# Side-chain swaps in a nanobody modelled against a cupin barrel protein

A methionine at the very end of the target sequence was the most distinctive residue of the binding site, lying against both the framework and the second complementarity-determining region (CDR2) of the starting nanobody. It belonged to a Cupin 2 conserved barrel domain-containing protein from Alphaproteobacteria, of which this sequence may be a single domain.

Target sequence: MDRQTFEAELKRDGYEVATNTTPGVKVNPEHSHPFDVRAMVVQGAITITSGSETVTYKQGDTWDLARGCLHSESYGPEGAVVLFGRKM

Starting nanobody (VHH, 119 residues): QVQLQESGGGLVQAGGSLRLSCAASGITFRGNILAWYRQTPGKQRERIAIIFPSGAAQYVDSVKGRFTISRDDAKNTMYLQMNSLIPEDTAVYYCNLYKLEDPVYKDFWGRGTQVTVSS

Structure prediction before any mutation:
């Protein structure tokens, strides 16, 4: 999915839109959010582990995380730019 | 030590207004998500308003149009303006900070302030 379409859908659906840039290797340990998240990789890659599943998302890939969903995130040497929305 | 402290609660007649404040020490509001929750006896704590670092706000339907959440990061203070109050708004109101900038996410909570709306 292209960025402009995804961003427009986030705004239409009532999400607060933001971006996060991680420039290189990083690990965010297991956590959850008190809001729903929809996200897309704009550049680079991110690996999400939730339960026993581990998935690597690359440019143009999208995912959802429901509020309260435990997950961890990791980034390789290229880092990632992630466009995401947060909804109460 | 992180402390969040609410103020501005009290007794008000239906149709009236109150403004709640939350001030913090030991932690900075800038860059973090802030929220107001409320709780009536015997029920679970309910998030009624959230404000993101950008200043964007979201509300549950029951308070939308009547309540306004705002933040002043320079003063390290959050507010809840409550207008057109009804008896169903009677609750203890809690300030909440959700920390975003650390791999270990944490909630911080105030002690609560009572709001009582009489008919």

All structures were computed, and each effect on binding was inferred from the modelled interface rather than measured. Residues were numbered sequentially along each chain, without an antibody numbering scheme. Each candidate carried one swap in the incumbent, the best nanobody up to that point.

## 1. Gln58Asn

Gln58, in CDR2, hydrogen-bonded to the target backbone at Gly14, Arg86 and Met88 and rested against Lys87 and Met88. Gln58Asn, which shortened the side chain by one methylene, was predicted to impair binding severely.

The candidate could not be placed reliably on the target, and the starting design remained the incumbent. Backbone groups have little freedom to follow a retreating partner, so the amide probably needed the full reach of glutamine.

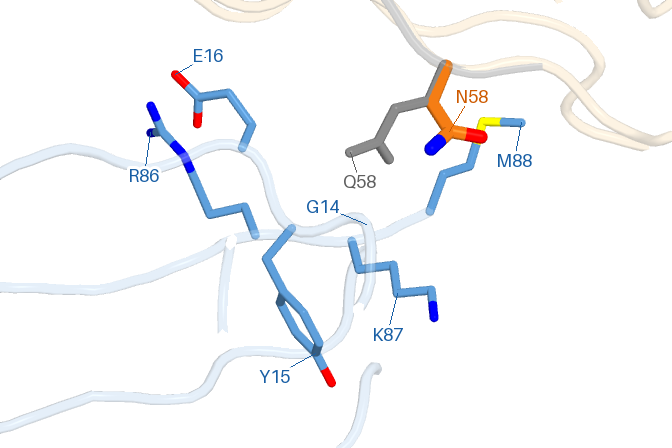
Gln58Asn laid onto the earlier pose, with the old side chain in gray, the new one in orange and target residues, including Gly14, Arg86 and Met88, in blue. Only one of the repeated predictions is pictured each time, with dashes for its possible hydrogen bonds; the text counts only contacts that most of the models share.

## 2. Ser54Asp

Ser54Asp put a carboxylate in place of a CDR2 hydroxyl that hydrogen-bonded to target Glu16. A large impairment of binding was predicted, and the swap was discarded.

No dependable model of the complex emerged. Aspartate could not donate the hydrogen bond, but the likelier difficulty was its negative charge directly beside that of Glu16.

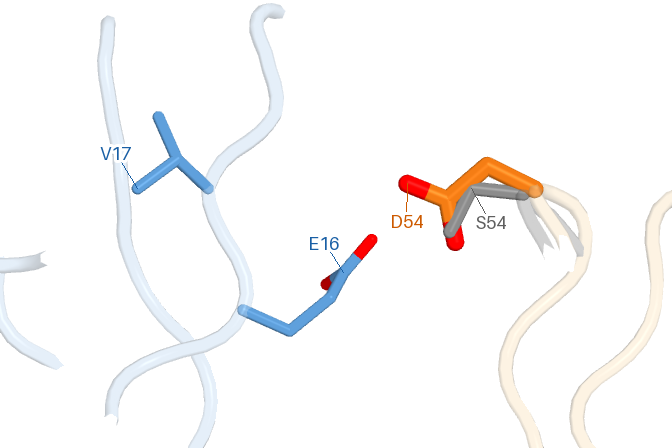
Ser54Asp superimposed on the earlier pose, beside target Glu16 and Val17.

## 3. Ala56Asp

Ala56, also in CDR2, only grazed target Glu16. Ala56Asp left predicted binding essentially unchanged and was not adopted.

The aspartate lay against Glu16 despite their like charges. This position may have allowed the carboxylates to point apart more easily than position 54 did.

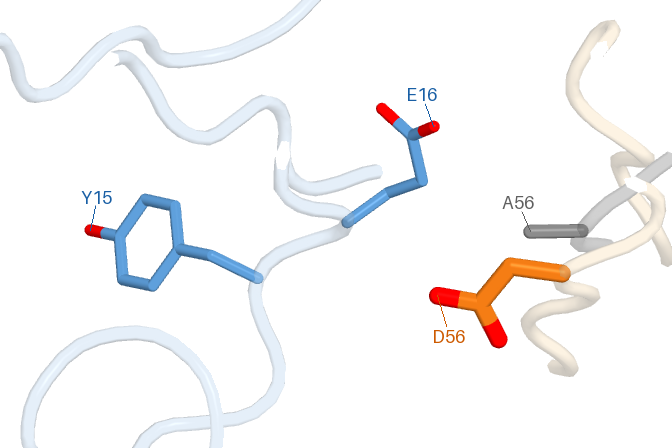
Ala56Asp with target Tyr15 and Glu16.

## 4. Gln58Phe

Gln58Phe substituted an aromatic ring for the CDR2 amide that bonded to the target backbone at Gly14, Arg86 and Met88. The swap was predicted to impair binding greatly, so glutamine stayed.

The modelling left the nanobody's position uncertain. Phenylalanine can pack well against methionine, but any such contact with target Met88 presumably could not replace the backbone hydrogen bonds.

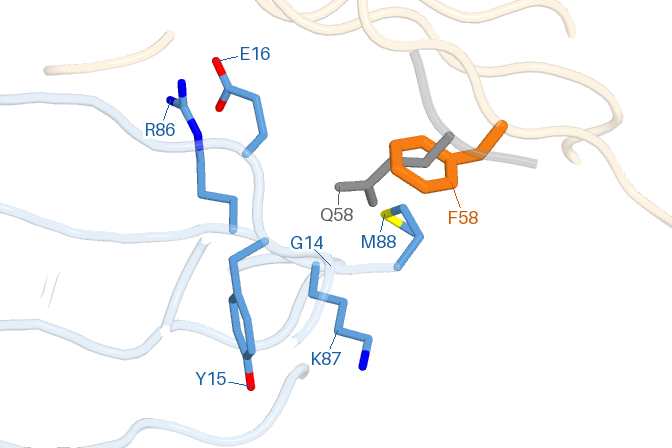
Gln58Phe among target Gly14, Arg86, Lys87 and Met88.

## 5. Ser54Arg

With Ser54Arg, a long, positively charged side chain replaced the CDR2 serine bonded to target Glu16. Predicted binding neither improved nor declined appreciably, and the incumbent stood.

Arg54 formed a salt bridge with Glu16 and a hydrogen bond to the backbone of target Val17. The cost of desolvating and ordering a flexible side chain may have cancelled the value of these contacts.

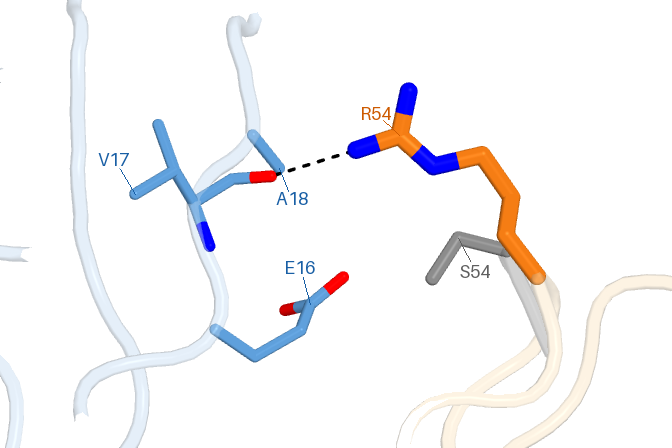
Ser54Arg near target Glu16, Val17 and Ala18.

## 6. Phe52His

The ring of Phe52, in CDR2, lay against target Glu16 and Arg86. Phe52His made that ring smaller and more polar. This candidate was predicted to bind far less well and was set aside.

It yielded no trustworthy binding geometry. Glutamate and arginine both offer nonpolar methylenes beneath their charged tips, and a phenyl ring probably covered these better than an imidazole could.

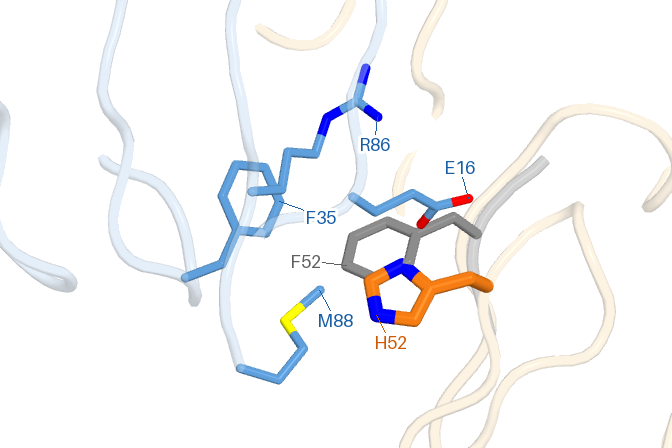
Phe52His with target Glu16, Phe35, Arg86 and Met88.

## 7. Leu100Glu

Leu100, in CDR3, made only glancing contact with target Arg86. Leu100Glu introduced a negative charge there and was predicted to improve binding, making this candidate the incumbent.

Glu100 formed a salt bridge with Arg86, while the nanobody's Tyr98 lost its hydrogen bond to target His33. Turning a marginal hydrophobic contact into a charge pair apparently outweighed that loss.

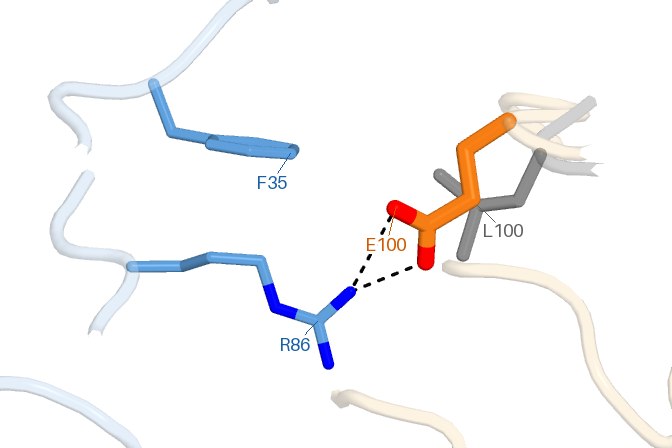
Leu100Glu beside target Phe35 and Arg86.

## 8. Pro103Asn

Pro103Asn exchanged a rigid CDR3 residue, which rested on target Pro29, for a more flexible polar one. The prediction showed no appreciable effect on binding, and proline was retained.

Asn103 lay against target Asn28 and hydrogen-bonded to it. One modest contact seemed to have been traded for another of similar worth.

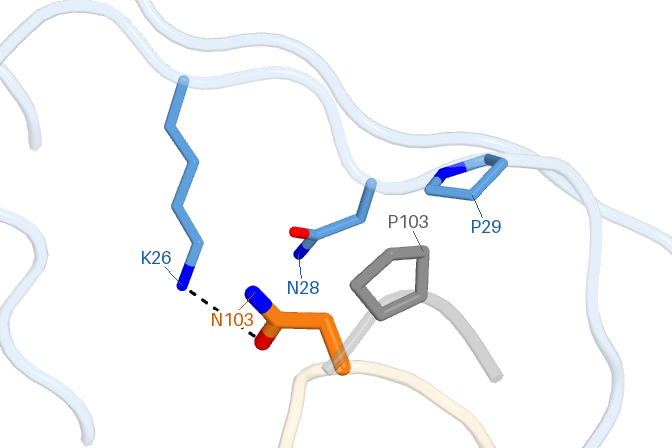
Pro103Asn with target Lys26, Asn28 and Pro29.

## 9. Phe52Asn

In Phe52Asn, a small amide took the place of the CDR2 ring that contacted target Glu16 and Arg86. The swap was predicted to impair binding sharply and went no further.

The complex could not be modelled with confidence. As with histidine, the ability to hydrogen-bond to charged neighbours appeared to be a poor substitute for a broad nonpolar face.

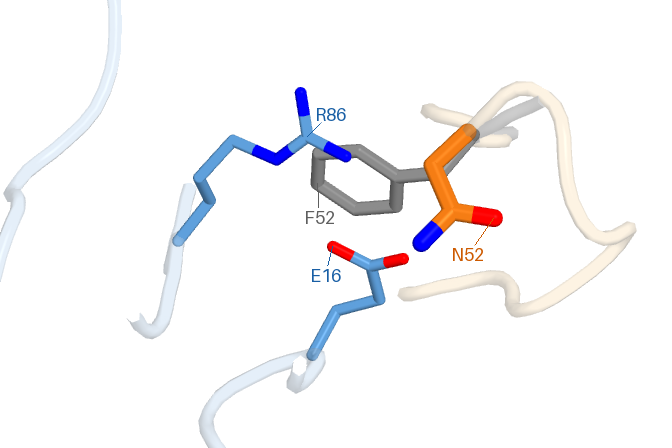
Phe52Asn laid onto the earlier pose, next to target Glu16 and Arg86.

## 10. Tyr105Arg

Tyr105, in CDR3, leaned on target His31 and His33. After Tyr105Arg, predicted binding was about the same, so the incumbent kept its tyrosine.

The arginine both contacted and hydrogen-bonded to His31 but did not engage His33. The polar interaction may have compensated for the reduced packing, suggesting that an aromatic ring was not essential here.

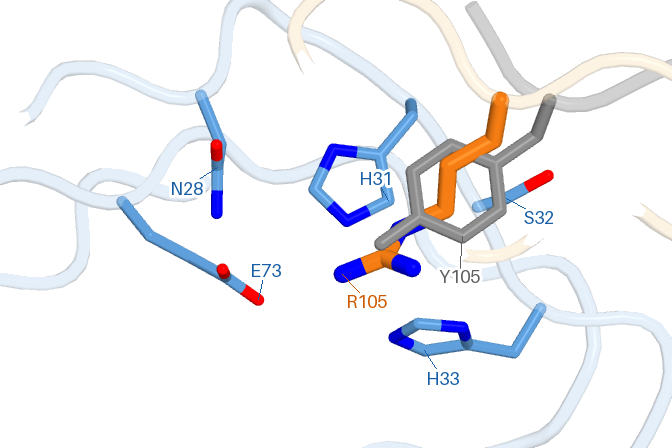
Tyr105Arg near target Asn28, His31, His33 and Glu73.

## 11. Gln58Val

In the incumbent, CDR2 residue Gln58 still touched target Met88 and bonded to the backbone of Gly14, Arg86 and Met88. Gln58Val made it short, branched and nonpolar. Binding was predicted to be badly impaired, and the swap was rejected.

No convincing placement was found. With asparagine, phenylalanine and valine all faring poorly, the position appeared to require both an amide and the length to deliver it.

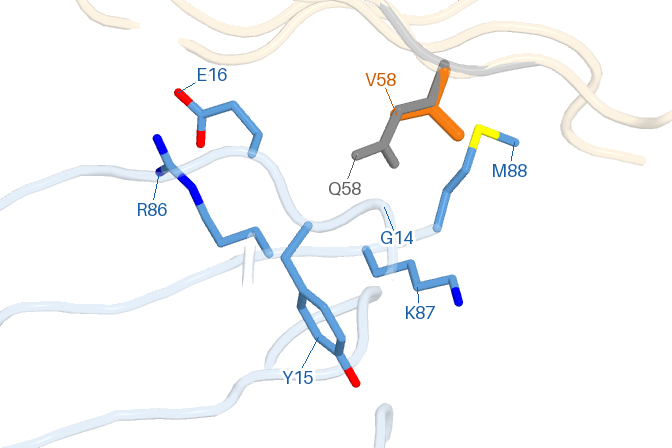
Gln58Val superimposed on the earlier pose, with target Gly14, Arg86 and Met88.

## 12. Ser54Gly

Ser54Gly removed the CDR2 side chain that hydrogen-bonded to target Glu16. The swap was predicted to improve binding and joined Leu100Glu in the incumbent.

Gly54 made no persistent contact with the target, so the contacts did not explain the gain. Glycine permits backbone angles unfavourable to other residues and may have let the loop settle more comfortably. The serine's hydrogen bond thus seemed dispensable, which supported charge repulsion as the explanation for Ser54Asp.

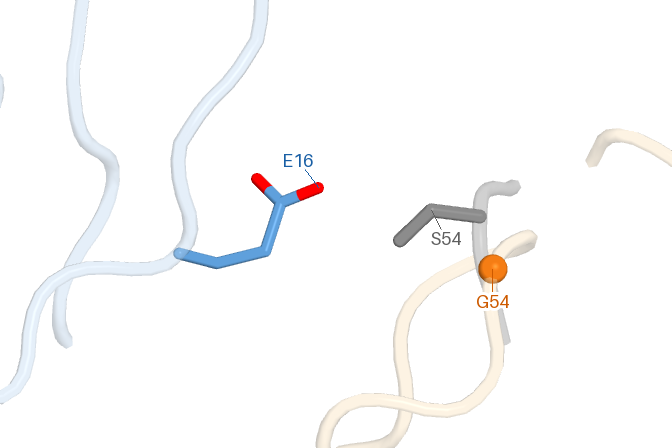
Ser54Gly beside target Glu16.

## 13. Tyr98Trp

Tyr98, in CDR3, by this stage rested only on target Pro34. Tyr98Trp enlarged its ring system and was predicted to impair binding heavily, leaving the incumbent in place.

Trp98 still met Pro34, and the nanobody's Pro103 gained contact with target Pro29, so no lost contact accounted for the result. The rigid indole may have been too bulky for the surrounding interface to fit closely.

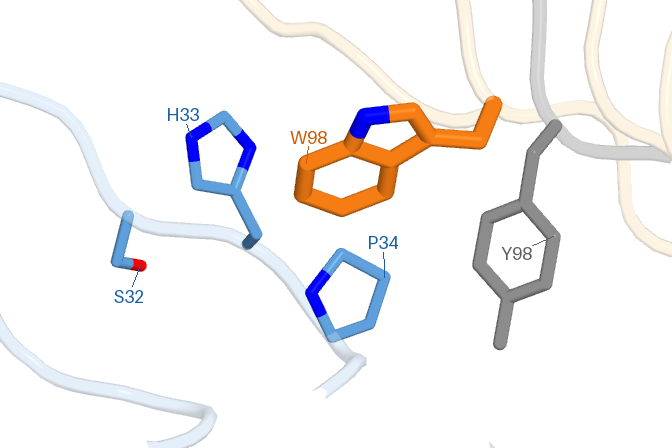
Tyr98Trp with target Ser32, His33 and Pro34.

## 14. Arg30Lys

Arg30, in CDR1, had no lasting contact with the target. Arg30Lys preserved its positive charge in a different group. The swap was predicted to impair binding and was dropped.

Lys30 likewise had no steady partner on the target, leaving the outcome unexplained by the interface. An indirect effect on the shape of CDR1 was one possibility.

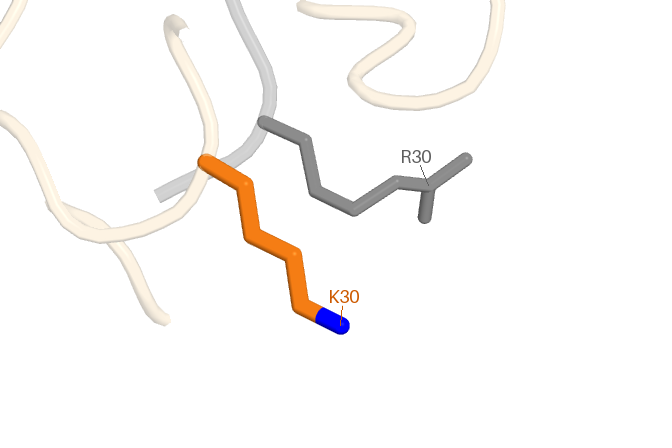
Arg30Lys, with no target residue near enough to be drawn.

## 15. Tyr98Met

Tyr98Met replaced the CDR3 ring lying on target Pro34 with a slender, flexible thioether. Predicted binding improved, and the swap was carried forward alongside Ser54Gly/Leu100Glu.

Met98 settled against target Phe35 instead, and the nanobody's Ile50 and Phe52 also gained contact with that ring. Methionine probably allowed a hydrophobic cluster to close around Phe35, an interpretation consistent with the poor result for the bulkier tryptophan.

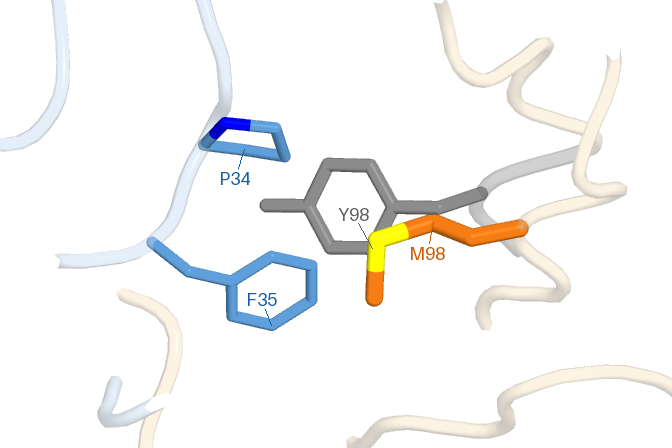
Tyr98Met beside target Pro34 and Phe35.

## 16. Phe52Tyr

CDR2 residue Phe52 now touched target Phe35 as well as Glu16 and Arg86. Phe52Tyr added a hydroxyl to the tip of its ring. The predicted impairment of binding was large, and phenylalanine was kept.

The candidate had no well-defined bound arrangement. The hydroxyl may have lacked either room or a hydrogen-bonding partner, implying that an aromatic ring alone was insufficient.

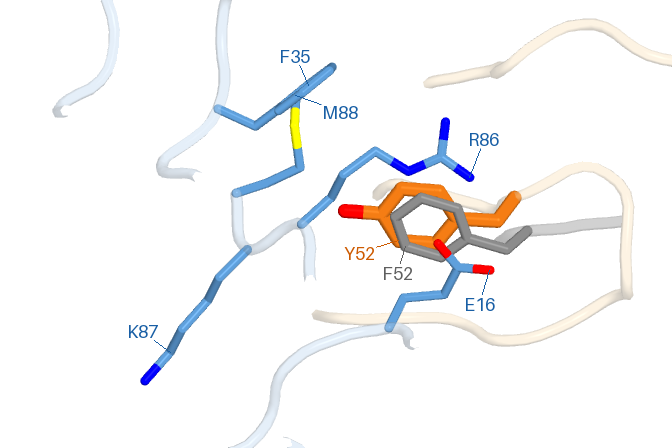
Phe52Tyr among target Glu16, Phe35, Arg86 and Met88.

## 17. Phe52Leu

Phe52Leu put a branched aliphatic group where the same ring met target Glu16, Phe35 and Arg86. It was predicted to impair binding severely and did not displace the incumbent.

Again the models gave no reliable complex. Taken with histidine, asparagine and tyrosine, leucine suggested that the site needed the size, flatness and nonpolar character of phenylalanine together.

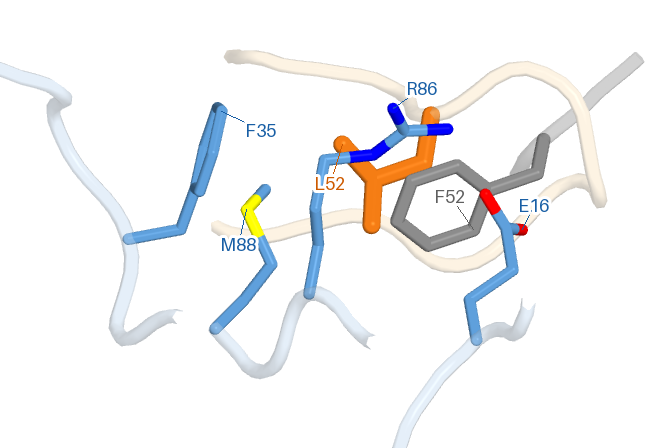
Phe52Leu with target Glu16, Phe35, Arg86 and Met88.

## 18. Ile33Trp

Ile33, in CDR1, sat against target Phe35. Ile33Trp introduced a much larger hydrophobic side chain. Predicted binding fell steeply, and the candidate was discarded.

Its orientation on the target was unresolved. With the nanobody's Ile50, Phe52 and Met98 already gathered around Phe35, there was probably little space for an indole.

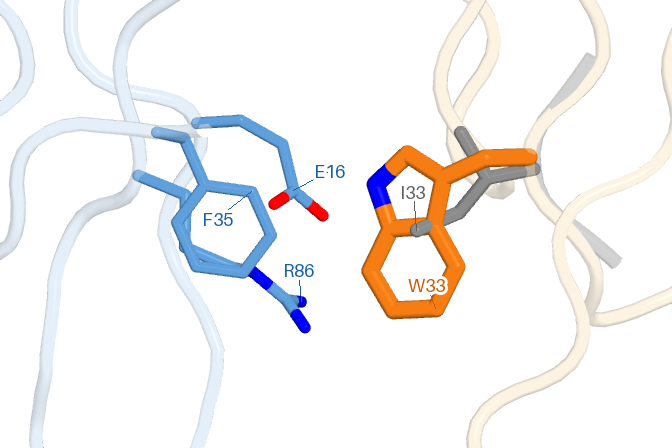
Ile33Trp near target Glu16, Phe35 and Arg86.

## 19. Tyr59Ile

Tyr59, in CDR2, merely brushed target Met88. Tyr59Ile was predicted to leave binding much as it was and was not taken up.

Isoleucine made an equally faint contact with Met88. Unlike the neighbouring Gln58, this side chain seemed to contribute little to recognition.

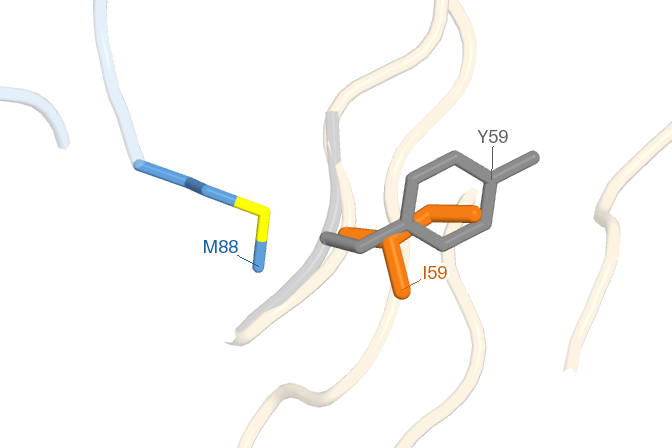
Tyr59Ile beside target Met88.

## The resulting design and the preferences of the target

The best design overall was Ser54Gly/Tyr98Met/Leu100Glu. It was predicted to bind far better than the starting nanobody, and its interface was modelled with confidence.

Final sequence: QVQLQESGGGLVQAGGSLRLSCAASGITFRGNILAWYRQTPGKQRERIAIIFPGGAAQYVDSVKGRFTISRDDAKNTMYLQMNSLIPEDTAVYYCNLMKEEDPVYKDFWGRGTQVTVSS

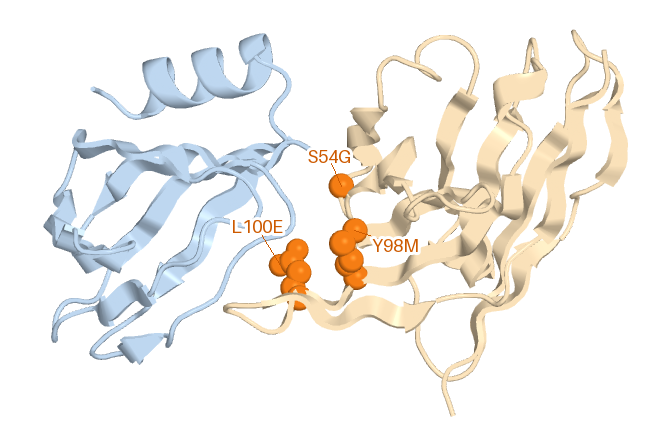
The whole final complex, with the target in pale blue, the nanobody in pale orange and the Ser54Gly/Tyr98Met/Leu100Glu swaps as orange spheres.

The predictions favoured a closely fitted hydrophobic cluster around target Phe35, built from the nanobody's Ile33, Ile50, Phe52 and Met98. Position 52 accepted none of the alternatives tried for phenylalanine, position 98 did best with flexible methionine, and tryptophan was strongly disfavoured at both 33 and 98.

Beside this cluster, they favoured precise polar contacts: glutamine at nanobody position 58 to reach the target backbone at Gly14, Arg86 and Met88, and glutamate at 100 to pair with target Arg86. In the final model, framework Arg47 also bonded to the backbone of target Pro34, and CDR3 Asp102 formed a salt bridge with target Lys26, although neither was tested by a swap. The nanobody's Tyr105 lay against target Pro34 and Phe35 and hydrogen-bonded to Arg86.

Elsewhere on the nanobody, the swaps tried at 56, 59, 103 and 105 made little difference, while arginine was preferred to lysine at 30 for no evident structural reason. Position 54 did best as glycine, even without a contact of its own. Above all, the predictions favoured avoiding a negative charge there beside target Glu16, added bulk around target Phe35, and replacement of the nanobody's Phe52 or Gln58.